Redesigning a minibinder against a Paenibacillaceae thioesterase domain-containing protein

The starting design is a helical minibinder of 64 residues: SIMERAREFVERLIEKGNSELFPHYFSILVWIDDGDEEGMKRQMRKLKKELPEEDAKELEEILN

Its target is a thioesterase domain-containing protein from Paenibacillaceae, or possibly one domain of it: MNRGDRQEAKDSLQRLAEAARGTFWEYLGCRFVARTASRIEIALDVQDHHLNLLGILHGGVHAALLDNAMGLAAMSARPGYKVVTTNLNIHYLAPVGKSPLSVTAEVIHLSRKLITVSGTVRTAGTEHDLLLACGTGSFRIIE

Predicted starting complex, target first:
């Protein structure tokens, strides 16, 4: 297979993510950025409805971003299988307001039934990105 | 190529917006991105079982 076919597949993955209408992915405003064999990057531009009562990014939005990125990484590492989140452990490290975010997830262990993923949430588009949250997730292969 | 035809078929299905099938579409596109024709074919056959007759026939034509 040539490299043009692979690039077109990457473009199609981006369009698939953008076509996720009527889902939590769309409601949050997530964007697919990139995939490699074990790594996923997604993005979010923080808007007012993502903020908590203190005017900073809601802890639940951090969790949703990490779950989305990690779930895609798990599915990417085990194509053709369905996965469900069984655990998500998050450290919230710094507050942020309205800002573009970069979220990365990387598979760190694969077994027959379980996939372990790590991830980070960072500010994007600056010379000095800031680590906002990090964590791990566990995903069970269910078919 | 078969990979290009498979990708184009999946693109047309994505435009129809059936989110229940997105895991199939994702996996097919991942197999294509990895260059794994056999994985792509296996996932296409799983997808076929979930499609209306018209789409299933088109899919079979791509795989033959």
């Amino acid at each position: 297979m040539n490299r043009g076919d692979r690039q077109e597949a990457k473009d199609s993955l981006q369009r698939l993510a953008e076509a996720a209408r009527g889902t939590f992915w769309e409601y949050l405003g997530c964007r697919f950025v990139a995939r490699t064999a074990s790594r996923i990057e997604i993005a979010l531009d923080v808007q007012d409805h993502h903020l908590n009562l203190l005017g900073i990014l809601h802890g639940g939005v951090h969790a949703a971003l990490l779950d989305n990125a990690m779930g895609l990484a798990a599915m990417s590492a085990r194509p053709g299988y369905k996965v469900v989140t069984t655990n998500l452990n998050i450290h919230y490290l710094a507050p942020v307001g309205k800002s573009p975010l970069s979220v990365t997830a990387e598979v760190i262990h694969l077994s027959r039934k379980l996939i372990t993923v790590s991830g980070t949430v960072r500010t994007a588009g600056t010379e000095h990105d800031l680590l906002l949250a990090c964590g791990t997730g566990s995903f069970r292969i269910i078919e | 190529s078969i990979m290009e035809r498979a990708r184009e078929f999946v693109e047309r299905l994505i435009e129809k917006g059936n989110s229940e099938l997105f895991p199939h579409y994702f996996s097919i596109l991942v197999w294509i991105d990895d260059g794994d024709e056999e994985g792509m074919k296996r996932q296409m056959r799983k997808l076929k079982k979930e499609l209306p007759e018209e789409d299933a026939k088109e899919l079979e034509e791509i795989l033959n």

Every structure here is computed rather than measured, and so is every outcome, which reflects how a prediction rates the interface.

The binder's second helix makes most of the contacts. Its F26 lies among target L13, L16, L72, M75 and S76, while its F22, Y25 and L29 gather around target L16. Further along, binder V30 and W31 rest against target P79, and binder D33 and D34 form salt bridges with target R35. From the first helix, binder R7 pairs with target E8, and binder E11 with target R15. This design is the current lead until a candidate outranks it.

Problem: What does F26→V + Q43→K do?

Solution: The candidate ranks far worse, with no reliable placement on the target. Binder Q43, in the third helix, only grazes target G80, whereas F26 fills a largely hydrophobic patch. Valine probably cannot reach as far as the ring does, though the two mutations are not tested separately.

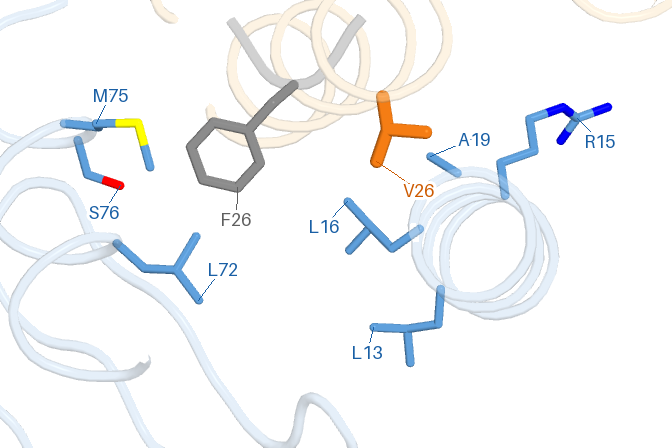
Binder F26→V among target L13, L16, L72, M75 and S76, with the old side chain in gray, the new one in orange and target residues in blue. Dashes in these pictures mark polar contacts in a single prediction; the text follows the consensus of the predictions, so the two can differ.

Problem: How does F22→W + V30→F fare?

Solution: It ranks far below the current lead, and no trustworthy complex emerges. Binder F22 normally touches target L16, A19 and A20, and binder V30 touches target R35 and P79. Both replacements are hydrophobic but larger, so crowding at either site is a plausible cause.

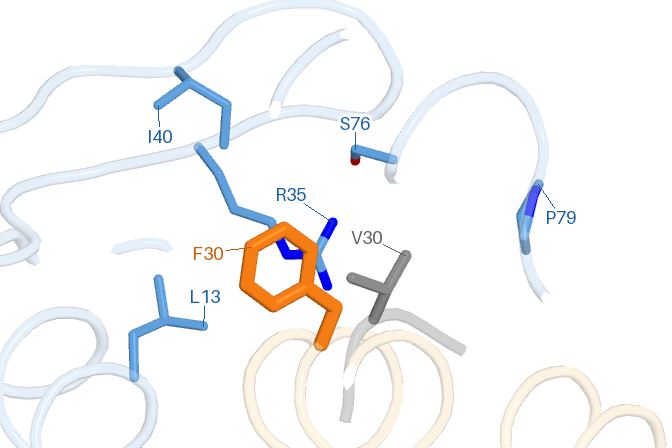
Binder V30→F beside target L13, R35, I40, S76 and P79.

Problem: What follows from D34→W alone?

Solution: The ranking is far worse, and the binder's position becomes uncertain. Tryptophan cannot make the aspartate's salt bridge with target R35. The lost charge, the added bulk or both may be responsible.

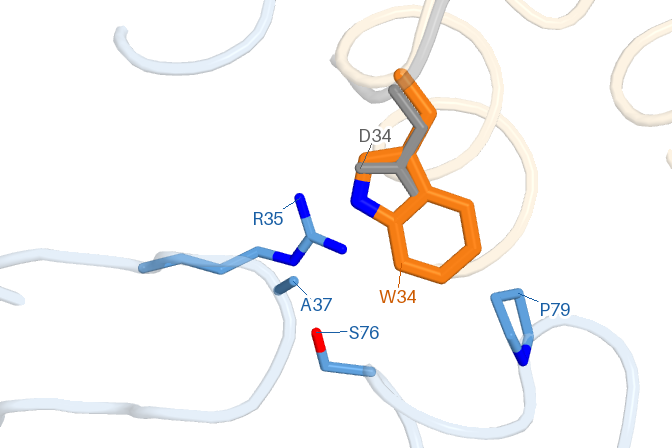
Binder D34→W, overlaid on the earlier pose, near target R35, A37, S76 and P79.

Problem: What about L29→G + D33→P?

Solution: This ranks far worse, without a dependable pose. Glycine removes the side chain that covers target S12, L13 and L16, and proline removes the acid paired with target K10 and R35. Both also tend to destabilize helices, so the second helix itself may suffer.

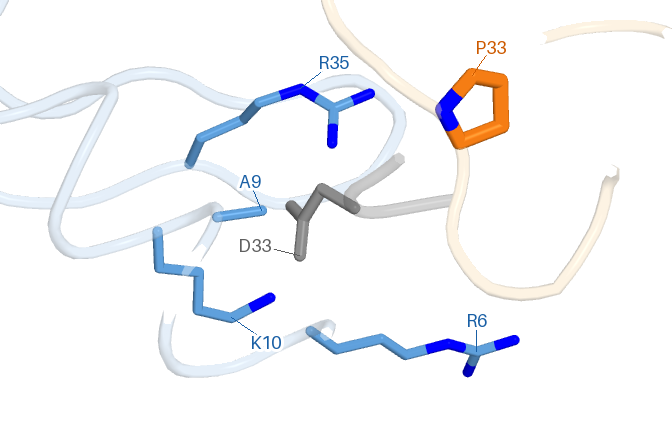
Binder D33→P, overlaid on the earlier pose, near target R6, A9, K10 and R35.

Problem: Where does F22→H + D34→N land?

Solution: Far behind the current lead, with no convincing arrangement of the two chains. Histidine offers a more polar ring to the nonpolar target L16, A19 and A20. Asparagine keeps the aspartate's size but lacks its charge opposite target R35. Similar shape seems insufficient at one or both positions.

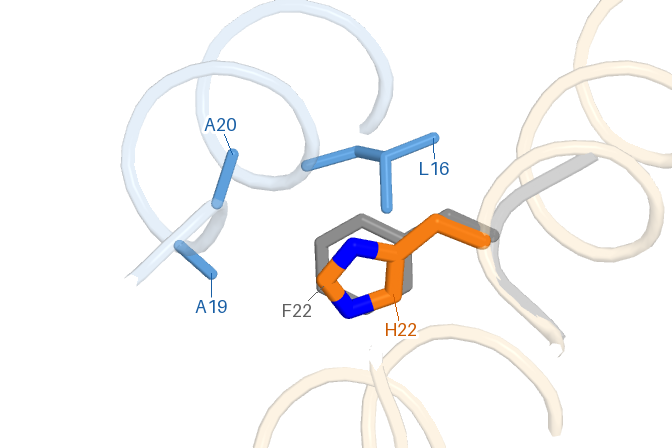
Binder F22→H, overlaid on the earlier pose, beside target L16, A19 and A20.

Problem: What is the effect of E4→R + I14→A?

Solution: The candidate ranks better and becomes the current lead, so both mutations carry forward. In the first helix, binder E4 sits near the like charges of target D5 and E8, while R4 makes no lasting contact. Binder A14 keeps the isoleucine's contact with target L16 and adds a backbone hydrogen bond with target A19. Relief of repulsion, a closer approach or both could explain the gain.

Other contacts shift too. Binder F22 reaches target L72 and binder E11 rests against target R15, while binder M3 and I32 release target M1 and A9.

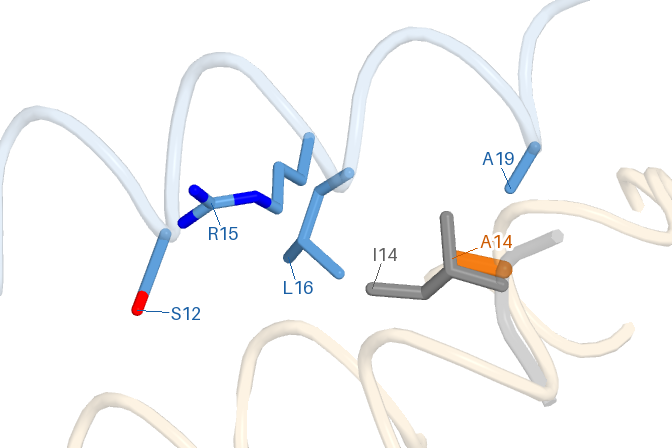
Binder I14→A with target S12, R15, L16 and A19.

Problem: How does A14→Y + D34→G compare?

Solution: It ranks far worse, and the binder cannot be placed with confidence. Tyrosine may be too large where alanine sits close to target L16 and A19. Glycine gives up the salt bridge to target R35 and may loosen the helix. Either could account for the drop.

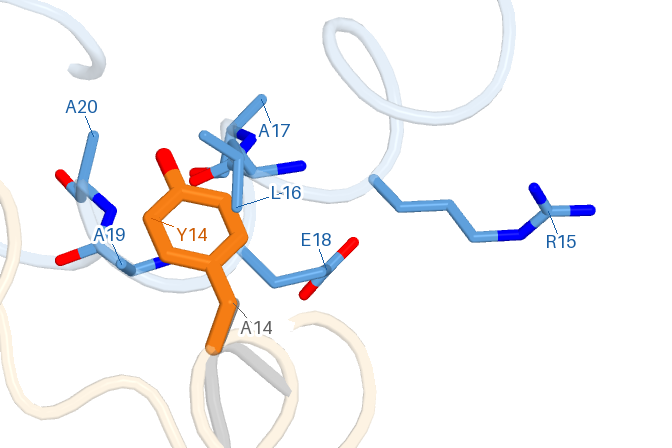
Binder A14→Y, overlaid on the earlier pose, along target residues R15 to A20.

Problem: What happens with P23→F + D34→E?

Solution: The ranking improves, and both mutations join the current lead. Binder P23, early in the second helix, has no consistent partner, but F23 lies against target G80 and K82. Binder E34 stays acidic, although here it only brushes target R35 and A37 in place of the salt bridge. The added packing is a likely contributor, but neither mutation is tried alone.

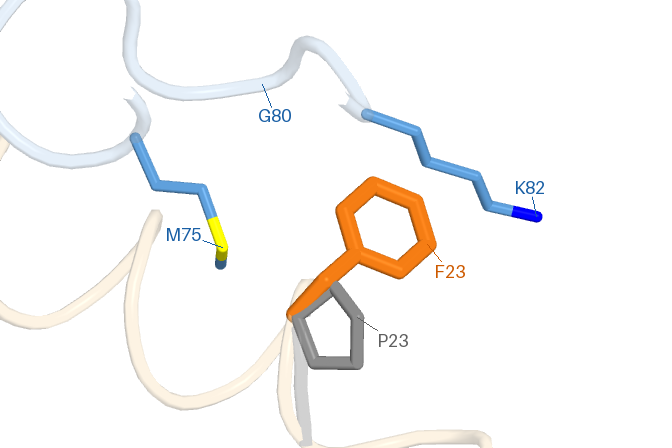
Binder P23→F near target M75, G80 and K82.

Problem: What comes of E11→Q + A14→R?

Solution: A far worse ranking. Binder Q11 still hydrogen bonds to target S12 but loses the salt bridge and packing with target R15. Binder R14 touches target A19, yet gives up the backbone bond there and the contact with target L16, and brings a positive charge near target R15. Together they appear to turn attraction to that arginine into repulsion.

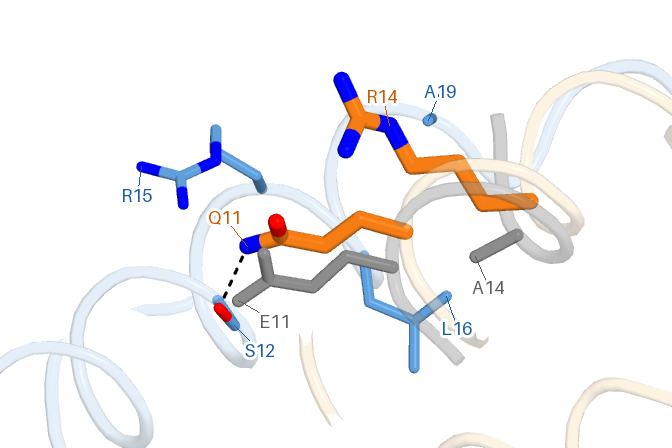
Binder E11→Q + A14→R facing target S12, R15, L16 and A19.

Problem: How does Y25→T + L29→Q turn out?

Solution: It ranks worse. Binder Y25 covers target L16 and A19, whereas threonine hardly reaches L16. Binder Q29 still meets target L16 but loses the leucine's contact with target S12. A smaller side chain and a more polar one probably bury the target's leucine less well.

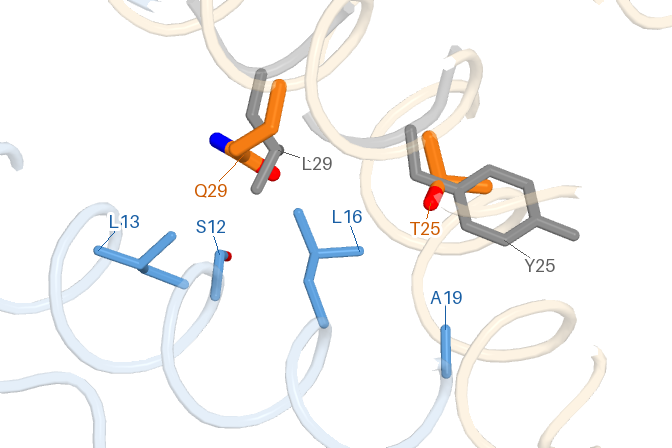
Binder Y25→T + L29→Q around target S12, L13, L16 and A19.

Problem: What does F23→D + V30→K bring?

Solution: The candidate falls far down the ranking and has no reliable pose. Aspartate replaces the ring lying on target G80 and K82. Lysine puts a positive charge where valine meets target R35 and P79. Lost packing and repulsion from the arginine are both plausible causes.

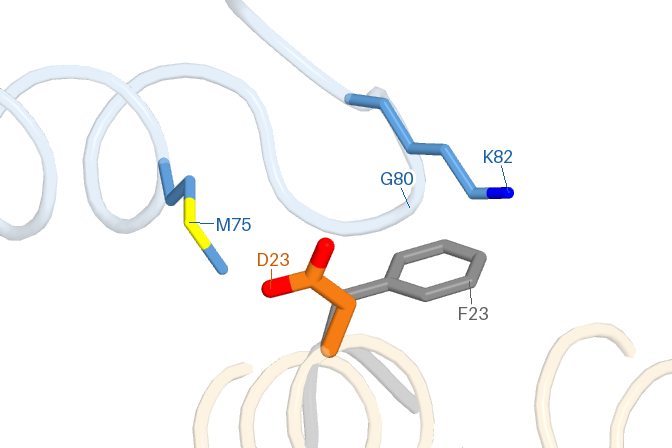
Binder F23→D, overlaid on the earlier pose, near target M75, G80 and K82.

Problem: And W31→F by itself?

Solution: This ranks better and is kept in the current lead. Binder W31 touches target P79, while F31 touches both P79 and G80, and binder E34 now forms a salt bridge with target R35. The smaller ring may settle more closely against this target loop.

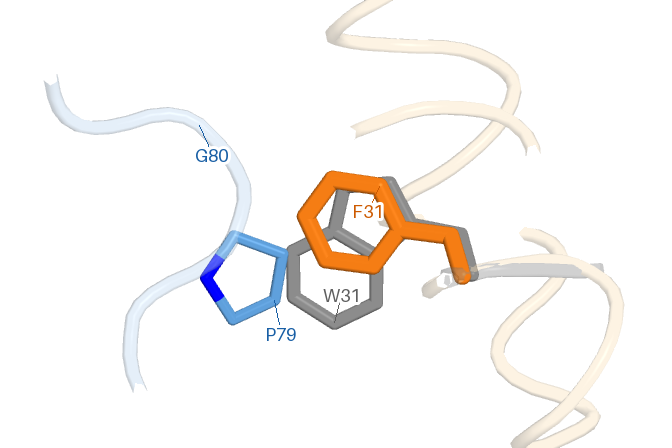
Binder W31→F against target P79 and G80.

Problem: What does F23→Y do?

Solution: The ranking is about the same, so the current lead stays. There, binder F23 spans target G80, Y81 and K82. Tyrosine keeps only K82. The backbone bond from binder S19 to target A19 also goes, as does the contact between binder V30 and target S76. These losses do not explain the level result.

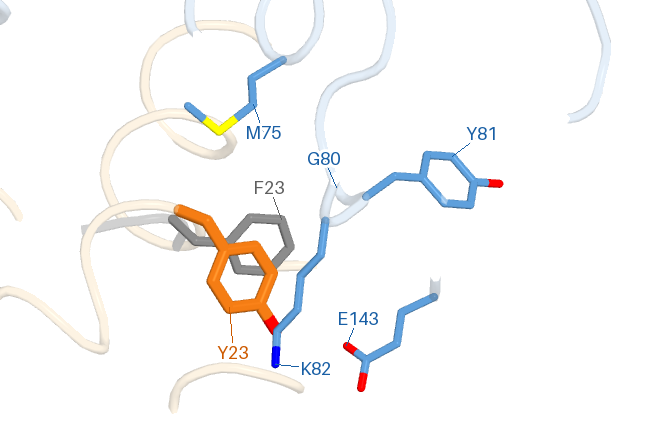
Binder F23→Y with target M75, G80, Y81, K82 and E143.

Problem: Where does G17→Y + D33→F stand?

Solution: It ranks below the current lead. Binder position 17, in a loop, only skims the target with either residue. Binder F33 lies against target A9, S12, L13 and R35 but cannot make the salt bridge to R35. Binder R7 also loses its packing with target E8 and its hydrogen bond to target S12, and binder F26 parts from target R35. The new packing apparently fails to offset what is lost.

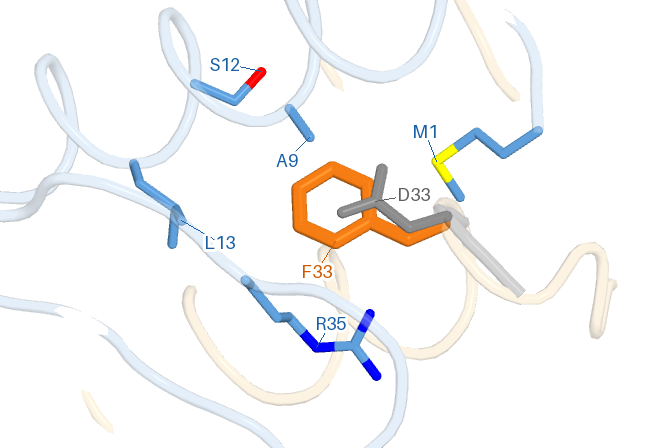
Binder D33→F among target M1, A9, S12, L13 and R35.

Problem: What results from M3→F + E8→S?

Solution: The candidate ranks roughly level and is not kept. Neither of these positions in the binder's first helix holds a stable target contact before or after, which fits the outcome.

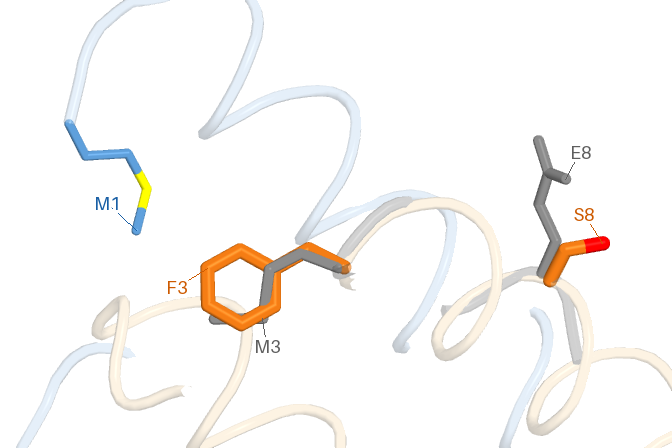
Binder M3→F + E8→S, shown with target M1.

Problem: How does F23→M fare?

Solution: The ranking hardly moves, and phenylalanine stays. Binder M23 touches target G80 and K82 but not Y81, and binder V30 loses target S76. A flexible hydrophobic chain seems able to stand in for the ring.

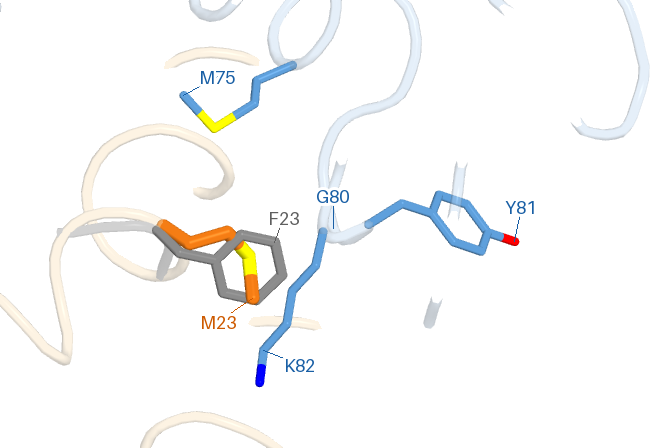
Binder F23→M beside target M75, G80, Y81 and K82.

Problem: What about R4→H + F23→L?

Solution: It is roughly a tie, leaving the current lead in place. Binder H4 gains a hydrogen bond to target E8, and binder L23 keeps target Y81 and K82 but not G80. Binder F22 picks up target M75, while binder F26 and V30 lose target L13 and S76, respectively. These changes may cancel, or each may matter little.

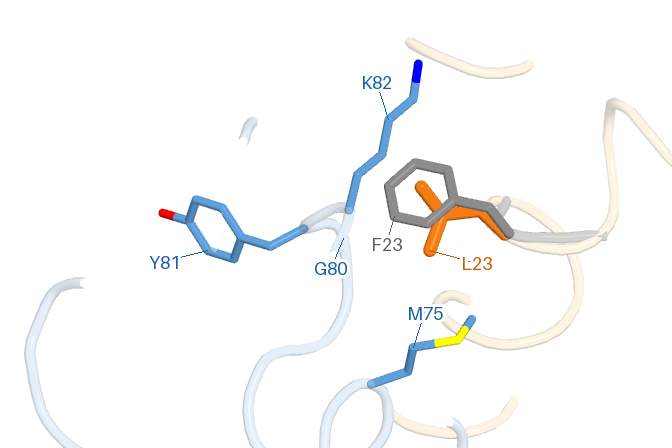
Binder F23→L beside target M75, G80, Y81 and K82.

The best design overall carries E4→R + I14→A + P23→F + W31→F + D34→E. It ranks far better than the start and has a confidently predicted interface. Its sequence is: SIMRRAREFVERLAEKGNSELFFHYFSILVFIDEGDEEGMKRQMRKLKKELPEEDAKELEEILN

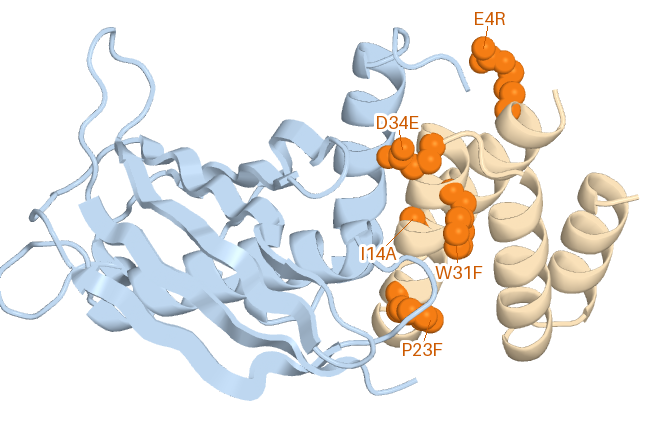
The final complex, with the target in pale blue, the binder in pale orange and side chains that differ from the start as orange spheres.

Against this target, the predictions favor a hydrophobic face on the binder's second helix. Binder F26 sits among target L13, L16, L72 and M75, with binder F22, Y25 and L29 around target L16. Along the target loop from P79 to K82, the favored design has a compact V30, phenylalanine rather than tryptophan at 31, and a sizeable, mostly nonpolar residue at 23, where phenylalanine, tyrosine, methionine and leucine candidates rank alike.

Around that face, they favor complementary charges: acids at binder 33 and 34 for target R35, binder E11 and E15 for target R15, and binder R7 for target E8. The leading designs also have a small residue at binder 14 and no acid at 4.

The predictions argue against positive charges near the target's R15 and R35, bulky residues at binder 14 or 30, smaller or more polar residues in the hydrophobic core, and glycine or proline in the second helix. Most of these warnings come from paired mutations, so they are firmer for the combinations than for any single position.